Recognition of a Cellulomonas CPCC domain protein by a helical minibinder

The site on this cysteine-rich CPCC domain-containing protein from Cellulomonas posed a familiar chemical problem. Its helices and loops presented nonpolar side chains among charged residues and backbone groups, and a binder had to cover the former without stripping water from the latter uncompensated.

Target sequence: MAGAYGWTTAPDADACRVCGWDLGEPGWTQEPQYVICPCCGAEAGVDDLDERMARAYLIRWIAGGGRWFAAAERPARWSLTSHLSRVGLSVSRAEFPRS

Starting binder, 87 residues: QRYRYRRSREEEEAARRRQERSRIEEIVRAIYTIIDLLIENLRELASEGSSEEERERYTRNIRQLLKILEYLLEVLAELAAAAAAAQ

Predicted structure:
Amino acid sequence: MAGAYGWTTAPDADACRVCGWDLGEPGWTQEPQYVICPCCGAEAGVDDLDERMARAYLIRWIAGGGRWFAAAERPARWSLTSHLSRVGLSVSRAEFPRS
Amino acid sequence: QRYRYRRSREEEEAARRRQERSRIEEIVRAIYTIIDLLIENLRELASEGSSEEERERYTRNIRQLLKILEYLLEVLAELAAAAAAAQ
């Protein structure tokens, strides 16, 4: 059971831990599967090893404009706004360990 | 050539401050990205050509974007507080 790291509100093994895109396969099982998200470009097992890393990647991706990473796989009607609305990203202080 | 311990420590502190500034700048850029999306959706919401269904969609988009903006502002505040405490 891969945990939902980053911003998603619904844990799903097939969801990118960074941006919540449906990968169509698990990015993580008990171990990373090294799937590269076509949406944000994050690699499972490299960019999303913990919540802090996943959040840092997400912020960096948004800072760069939140563009679709793998141009050949971009859905025709995809937009950053529709993506962020659909995935229902969760932002709470519980996601910021401050001791 | 060898560096004195004091200069190596100063180099490490400078590198840390550059990383902190870089993270702050990155958050600010993310905030501007979200603000640009908010402006776009607000303009569409105000346009005379929008249907009721489209206006409801733009409203939902704006609501979600505001939640993300709030999150980014909290992250910025935390980074700024951490930078001030390190002064």
């Amino acid at each position: 059971m891969a945990g939902a790291y980053g911003w998603t509100t619904a844990p799903d093994a097939d969801a990118c831990r960074v941006c919540g895109w449906d990968l169509g396969e698990p990015g993580w099982t008990q171990e990373p599967q090294y799937v590269i998200c076509p949406c944000c470009g994050a690699e499972a097992g490299v960019d999303d090893l913990d919540e802090r890393m996943a959040r840092a990647y997400l912020i960096r991706w948004i800072a760069g404009g939140g563009r679709w990473f793998a141009a050949a796989e971009r859905p025709a009607r995809w937009s950053l706004t529709s993506h962020l609305s659909r995935v229902g990203l969760s932002v709470s202080r519980a996601e910021f360990p401050r001791s | 050539q060898r560096y004195r311990y004091r200069r190596s420590r100063e180099e490490e502190e400078a590198a840390r401050r550059r990383q902190e500034r870089s993270r702050i700048e990155e958050i600010v850029r993310a905030i501007y990205t979200i603000i640009d999306l908010l402006i776009e959706n607000l303009r569409e919401l105000a346009s005379e050509g929008s249907s009721e269904e489209e206006r409801e969609r733009y409203t939902r988009n704006i609501r979600q974007l505001l939640k993300i903006l709030e999150y980014l502002l909290e992250v910025l505040a935390e980074l700024a507080a951490a930078a001030a405490a390190a002064q």

All structures were models, and every effect on binding described here came from a computed interface score rather than an experiment.

Initially, the binder's first helix lay against target I59, R60, I62, A63, G65 and L80, and its second reached W7, I59, T81, L84, S85, V91 and F96. Each variant was compared with the parent sequence, meaning the best design up to that point. Substitutions always refer to the binder.

1. T33M + V75W was predicted to impair binding severely, and no reliable complex emerged. In the first helix, T33 had hydrogen-bonded to the backbone of target I62 and touched G65; in the second, V75 had rested on target F96. Both replacements were larger, so crowding at either place was plausible.

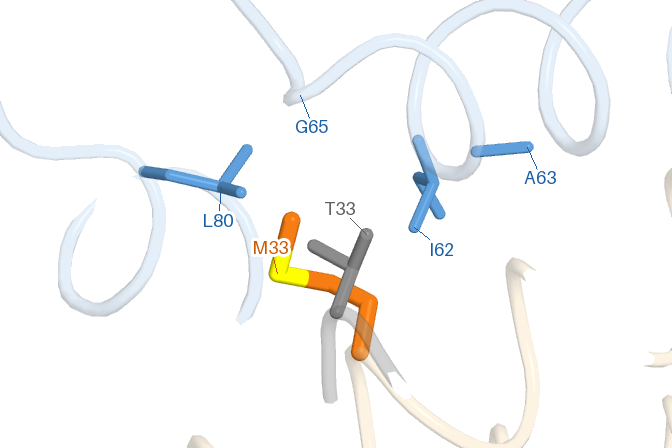
T33M near target I62, A63, G65 and L80, with the old side chain gray, the new one orange and target residues blue. The close-ups each come from a single predicted structure, whose polar contacts are dashed; the discussion ignores those that don't recur across predictions.

2. L37Y + K67G was inferior by the score. In the first helix, Y37 kept leucine's contact with target L80, added T81 and hydrogen-bonded to the G65 backbone. Position 67 merely exchanged a glancing contact with target V91 for one with L89. The contacts did not explain the decline, although glycine may have destabilized the second helix.

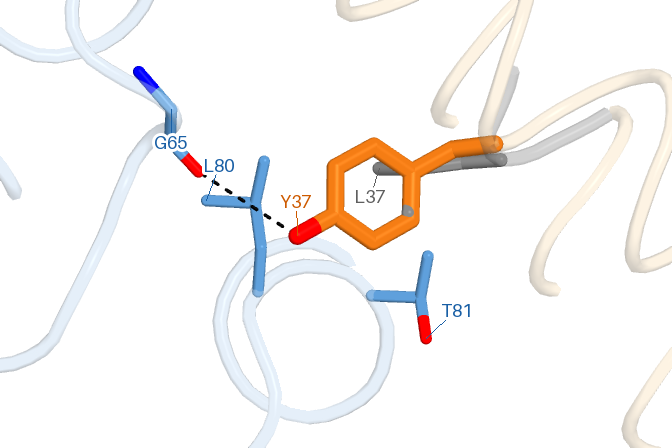
L37Y beside target G65, L80 and T81.

3. R29M + N61L was expected to be a much weaker binder, and its placement was uncertain. R29 had lain against target A63, while N61, in the second helix, had touched T81 and hydrogen-bonded to S85. Leucine could not supply that bond, a possible cost that could not be separated from the loss of arginine.

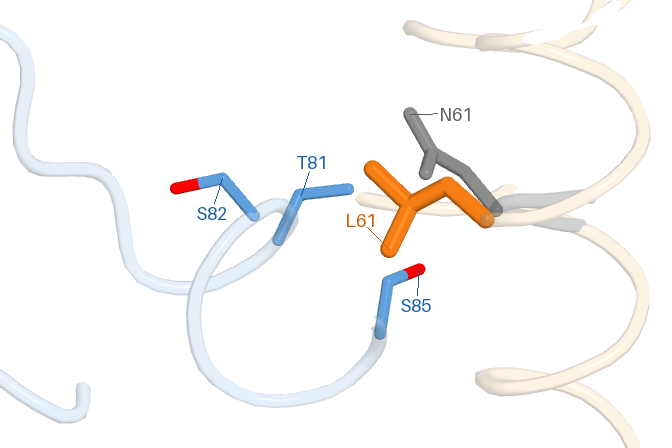
N61L laid onto the parent's pose, near target T81, S82 and S85.

4. I34F + L72A scored far below the parent sequence and yielded no dependable model of binding. From separate helices, I34 and L72 had covered target I62 and I59, respectively. A rigid ring may have overfilled the first position, or alanine may have left a cavity at the second.

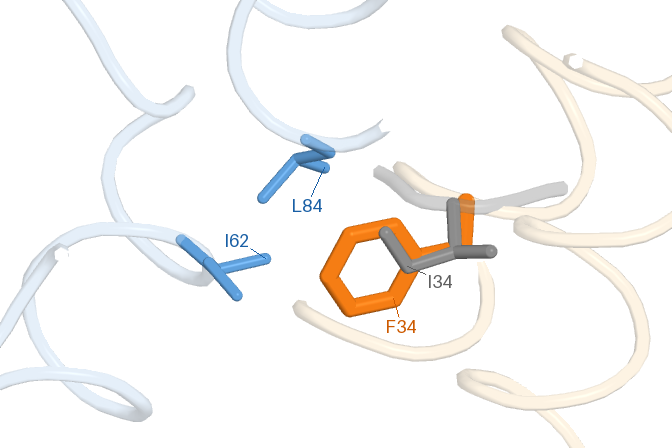
I34F superimposed on the parent's pose, with target I62 and L84.

5. I27M + R60A was predicted to impair binding. M27 touched target I59 as isoleucine had, while binder position 60 lost a marginal contact with S85. Binder I68 gained contact with target L89, and binder E74 formed a salt bridge with R93, so the contacts offered no clear reason for the decline.

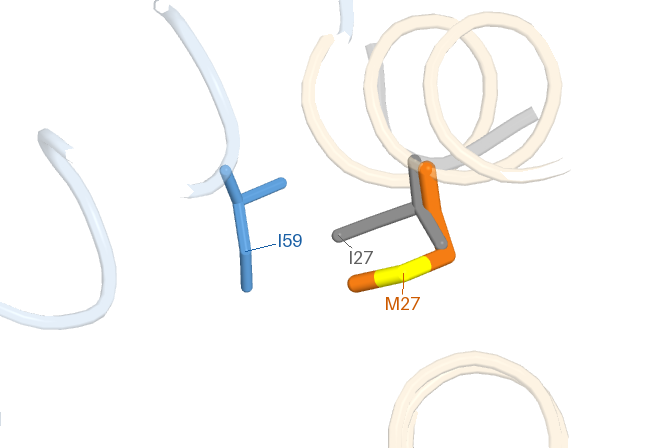
I27M against target I59.

6. A30D + L65F was greatly inferior by the score, with no trustworthy pose. A30 had nestled against target I62 and A63, where a carboxylate would probably lose hydration without finding a partner. L65 had only grazed target T81 and L84, but phenylalanine there could also have contributed.

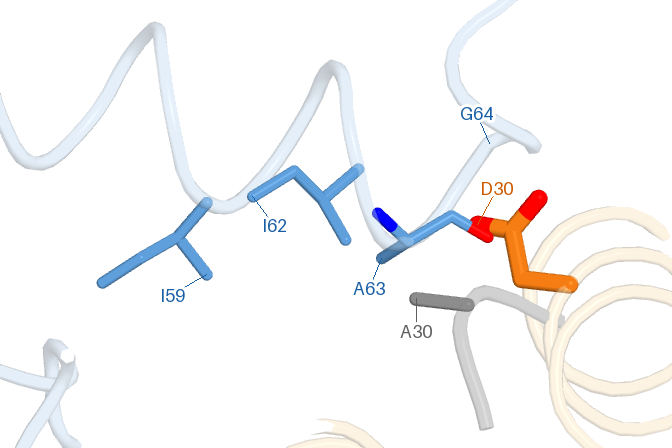
A30D with target I59, I62, A63 and G64.

7. Y71M + A80I was expected to be a weaker binder. From the second helix, Y71 had spanned target W7, V91 and F96, whereas methionine met R55 and I59 instead. Binder position 80 made no lasting contact in either form, which suggested that losing the broad aromatic face was the greater cost.

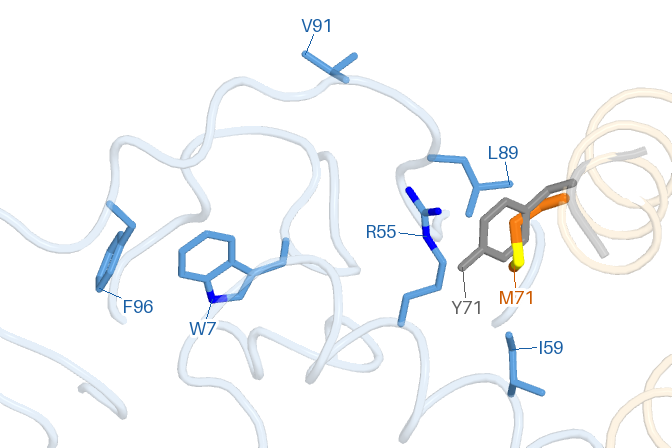
Y71M among target W7, R55, I59, L89, V91 and F96.

8. T33L + Q64V fell far in the score, and the binder could not be placed reliably. T33 and Q64 had hydrogen-bonded to the backbone at target I62 and L84, respectively. Neither replacement could do so, and both differed in shape from the originals, leaving polarity and fit confounded.

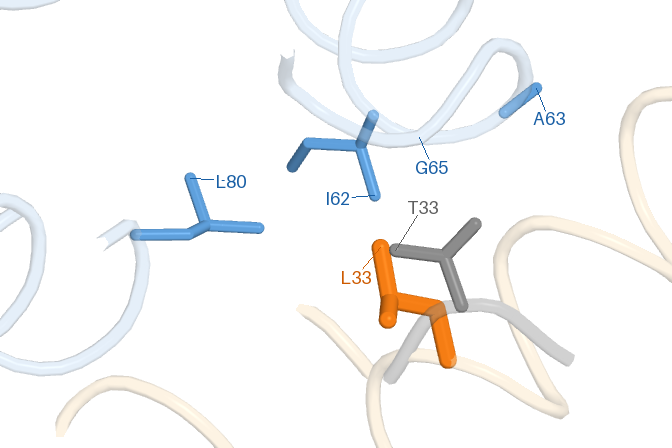
T33L near target I62, A63, G65 and L80.

9. T33L + E78D was predicted to impair binding greatly, again without a credible complex. E78, in the second helix, had only brushed target F96, and aspartate preserved its charge. Suspicion therefore fell on leucine, possibly too long for the space beside target I62 and G65, although it was never tested alone.

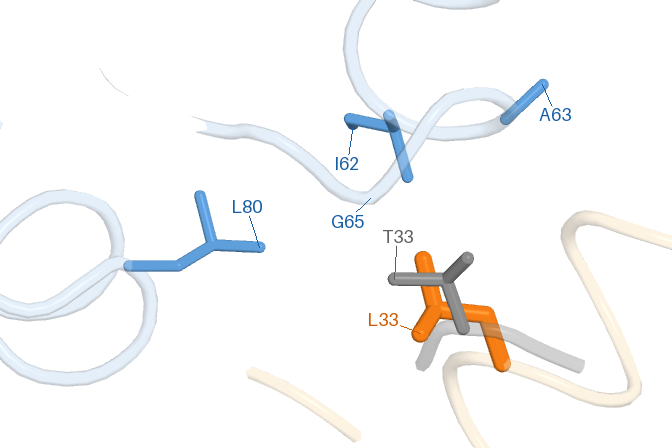
T33L laid onto the parent's pose, beside target I62, A63, G65 and L80.

10. Y71M + E78Q was expected to be a far weaker binder. M71 met target R55, I59 and L89 in place of W7, V91 and F96, and Q78 lost glutamate's faint contact with F96. The decline exceeded that of variant 7, hinting that the charge at binder position 78 mattered despite its sparse contacts.

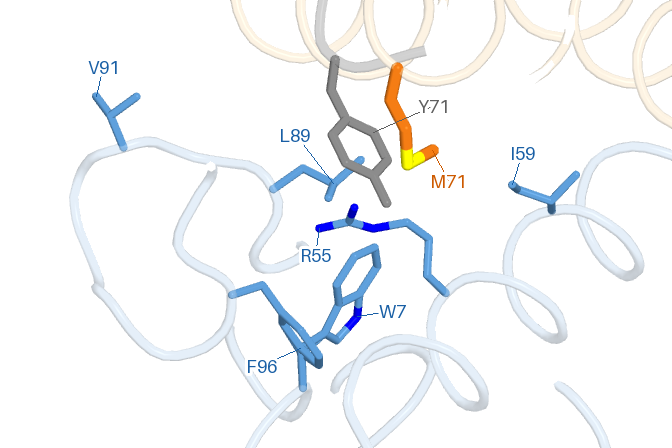
Y71M with target W7, R55, I59, L89, V91 and F96.

11. E26P + A30L was markedly inferior by the score and left the pose unresolved. E26 had lain against target R60, and A30 against I62 and A63. Proline, which lacks a backbone NH, may have distorted the first helix, while leucine may have been too bulky for so close an approach.

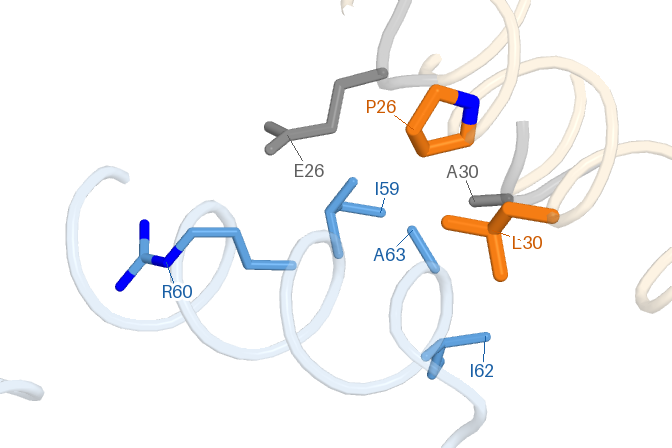
E26P and A30L near target I59, R60, I62 and A63.

12. I68Q + E74L was predicted to improve binding and became the parent sequence. In the second helix, I68 had touched target W7 and L84; Q68 hydrogen-bonded to the L84 backbone and contacted L84, G88 and L89. Where E74 had barely reached target R93, leucine lay against V91 and F96, a sensible nonpolar match. Binder L65, E70 and Y71 also gained contacts with target L84, V91 and S90, respectively. Either substitution could have driven the gain.

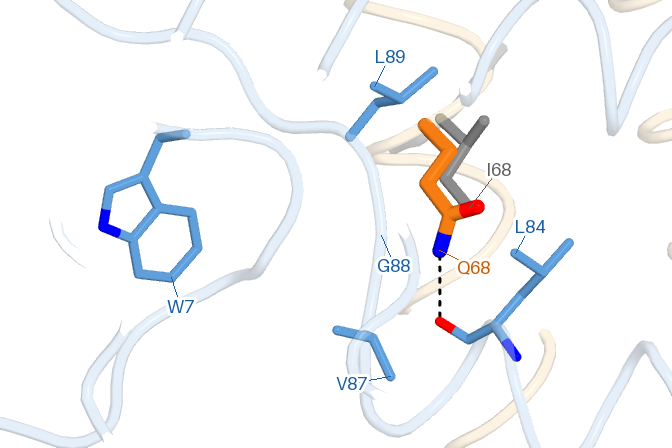
I68Q among target W7, L84, V87, G88 and L89.

13. L37R + V75F scored far below the new parent, with no convincing placement. L37 had covered target L80, and V75 had touched F96. Arginine brought charge to a nonpolar contact, and phenylalanine, like the earlier tryptophan, may have been too large for position 75.

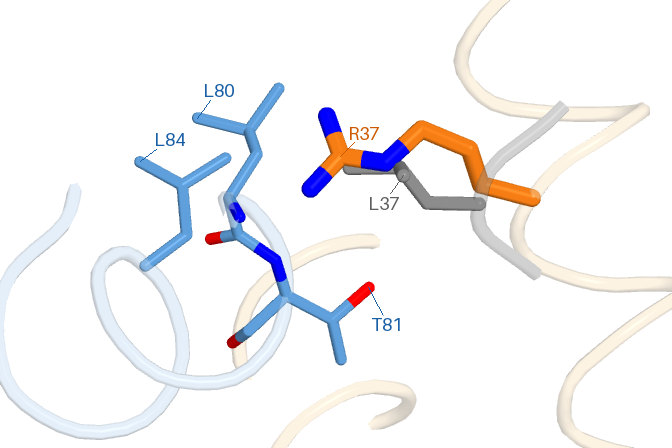
L37R superimposed on the parent's pose, near target L80, T81 and L84.

14. E70V + Y71L was expected to be a much weaker binder and gave no reliable pose. E70 had touched target V91, while Y71 had contacted L89, S90, V91, E95 and F96 and hydrogen-bonded to E95. Leucine, like methionine, lacked both ring and hydroxyl, although valine at position 70 may have shared the blame.

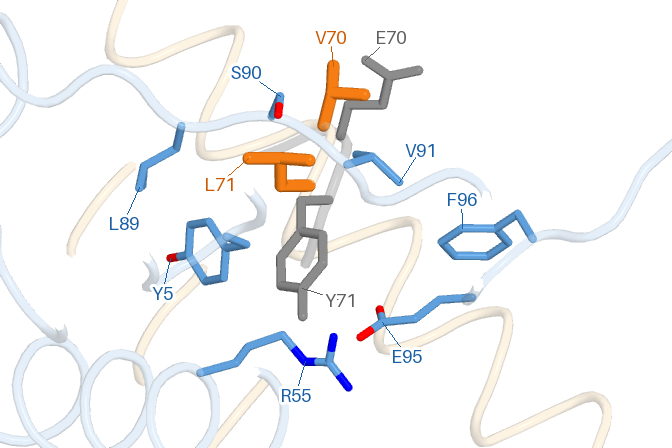
E70V and Y71L with target Y5, R55, L89, S90, V91, E95 and F96.

15. I27F + L37F was predicted to impair binding severely, and the modelled arrangement was unreliable. These first-helix residues had met target I59 and L80, respectively. Both remained hydrophobic, so shape was the likelier problem.

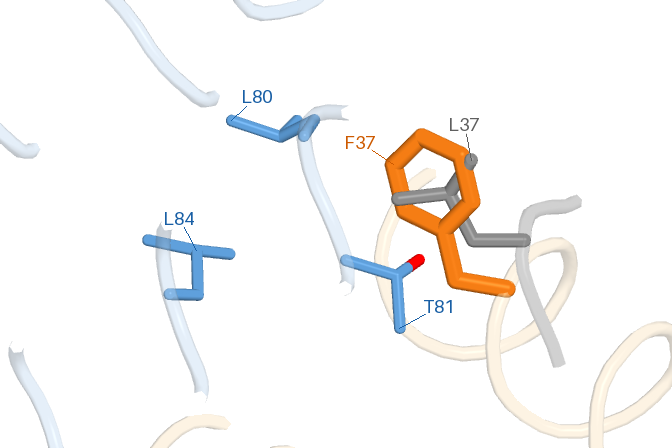
L37F beside target L80, T81 and L84.

16. R29L + Q68L left predicted binding essentially unchanged, and the parent was retained. L29 touched target A63 as arginine had. L68 kept target L84 and L89 but lost G88 and the backbone hydrogen bond, while binder Y71 lost contact with S90. Unless the substitutions offset each other, glutamine's bond was dispensable.

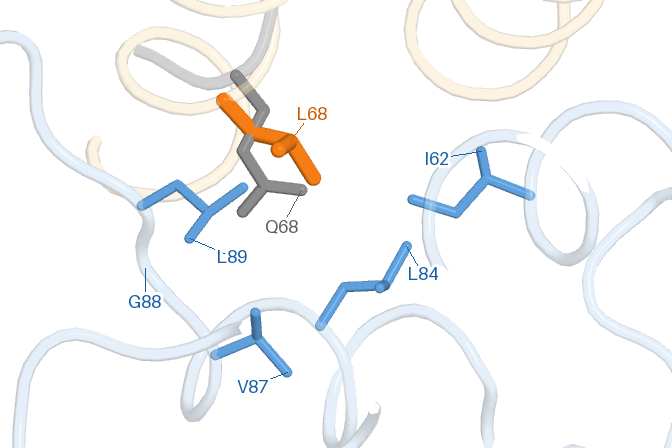
Q68L near target I62, L84, V87, G88 and L89.

17. T33V + Q68T was superior by the score and was carried forward. Valine, nearly threonine's size, gave up the bond to the target I62 backbone but contacted I62, A63 and G65. T68 lost its predecessor's hydrogen bond and only skimmed target I62, L84 and L89. Binder V75 gained target I59, while L65, E70 and Y71 lost the contacts noted in variant 12. A compact nonpolar residue at position 33 plausibly fitted better, but neither substitution was isolated.

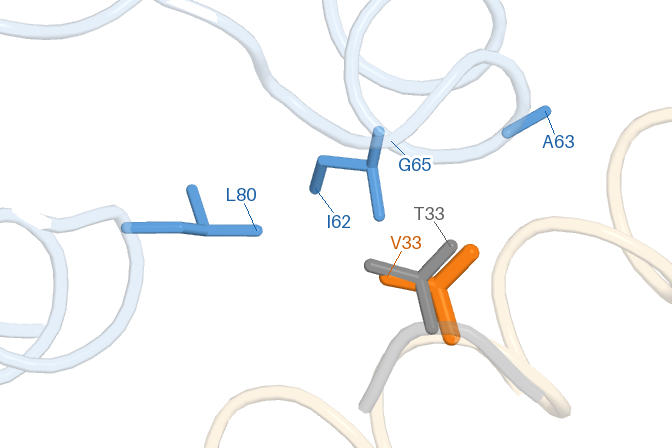
T33V against target I62, A63, G65 and L80.

The best design combined T33V + I68T + E74L relative to the start. It was far superior to the start by the score, and its interface was modelled with confidence.

Final binder: QRYRYRRSREEEEAARRRQERSRIEEIVRAIYVIIDLLIENLRELASEGSSEEERERYTRNIRQLLKTLEYLLLVLAELAAAAAAAQ

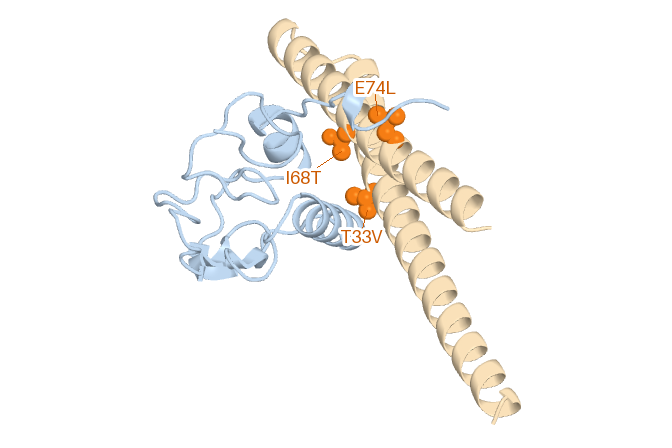
The final complex, with the target pale blue, the binder pale orange and side chains differing from the start as orange spheres.

Although substitutions were only tested in pairs, the predictions favored a closely fitted nonpolar core. On the first helix, this meant aliphatic I27, I34 and L37 against target I59, I62 and L80, with small A30 and compact V33 over target I62 and A63. On the second, it meant aromatic Y71 across target R55, L89, V91 and F96, with L72 on I59, L74 on F96 and V75 touching both. Position 68 accommodated varied side chains and did not appear to need a hydrogen bond.

Polar residues completed the favored interface: binder N61 hydrogen-bonded to target S85, Q64 lay against that serine, and E70 and E78 formed salt bridges with target R93 and R55. The predictions argued against added bulk at binder positions 30, 33, 34, 37 and 75, charge at 30 or 37, loss of the ring at 71, and proline or glycine within the helices.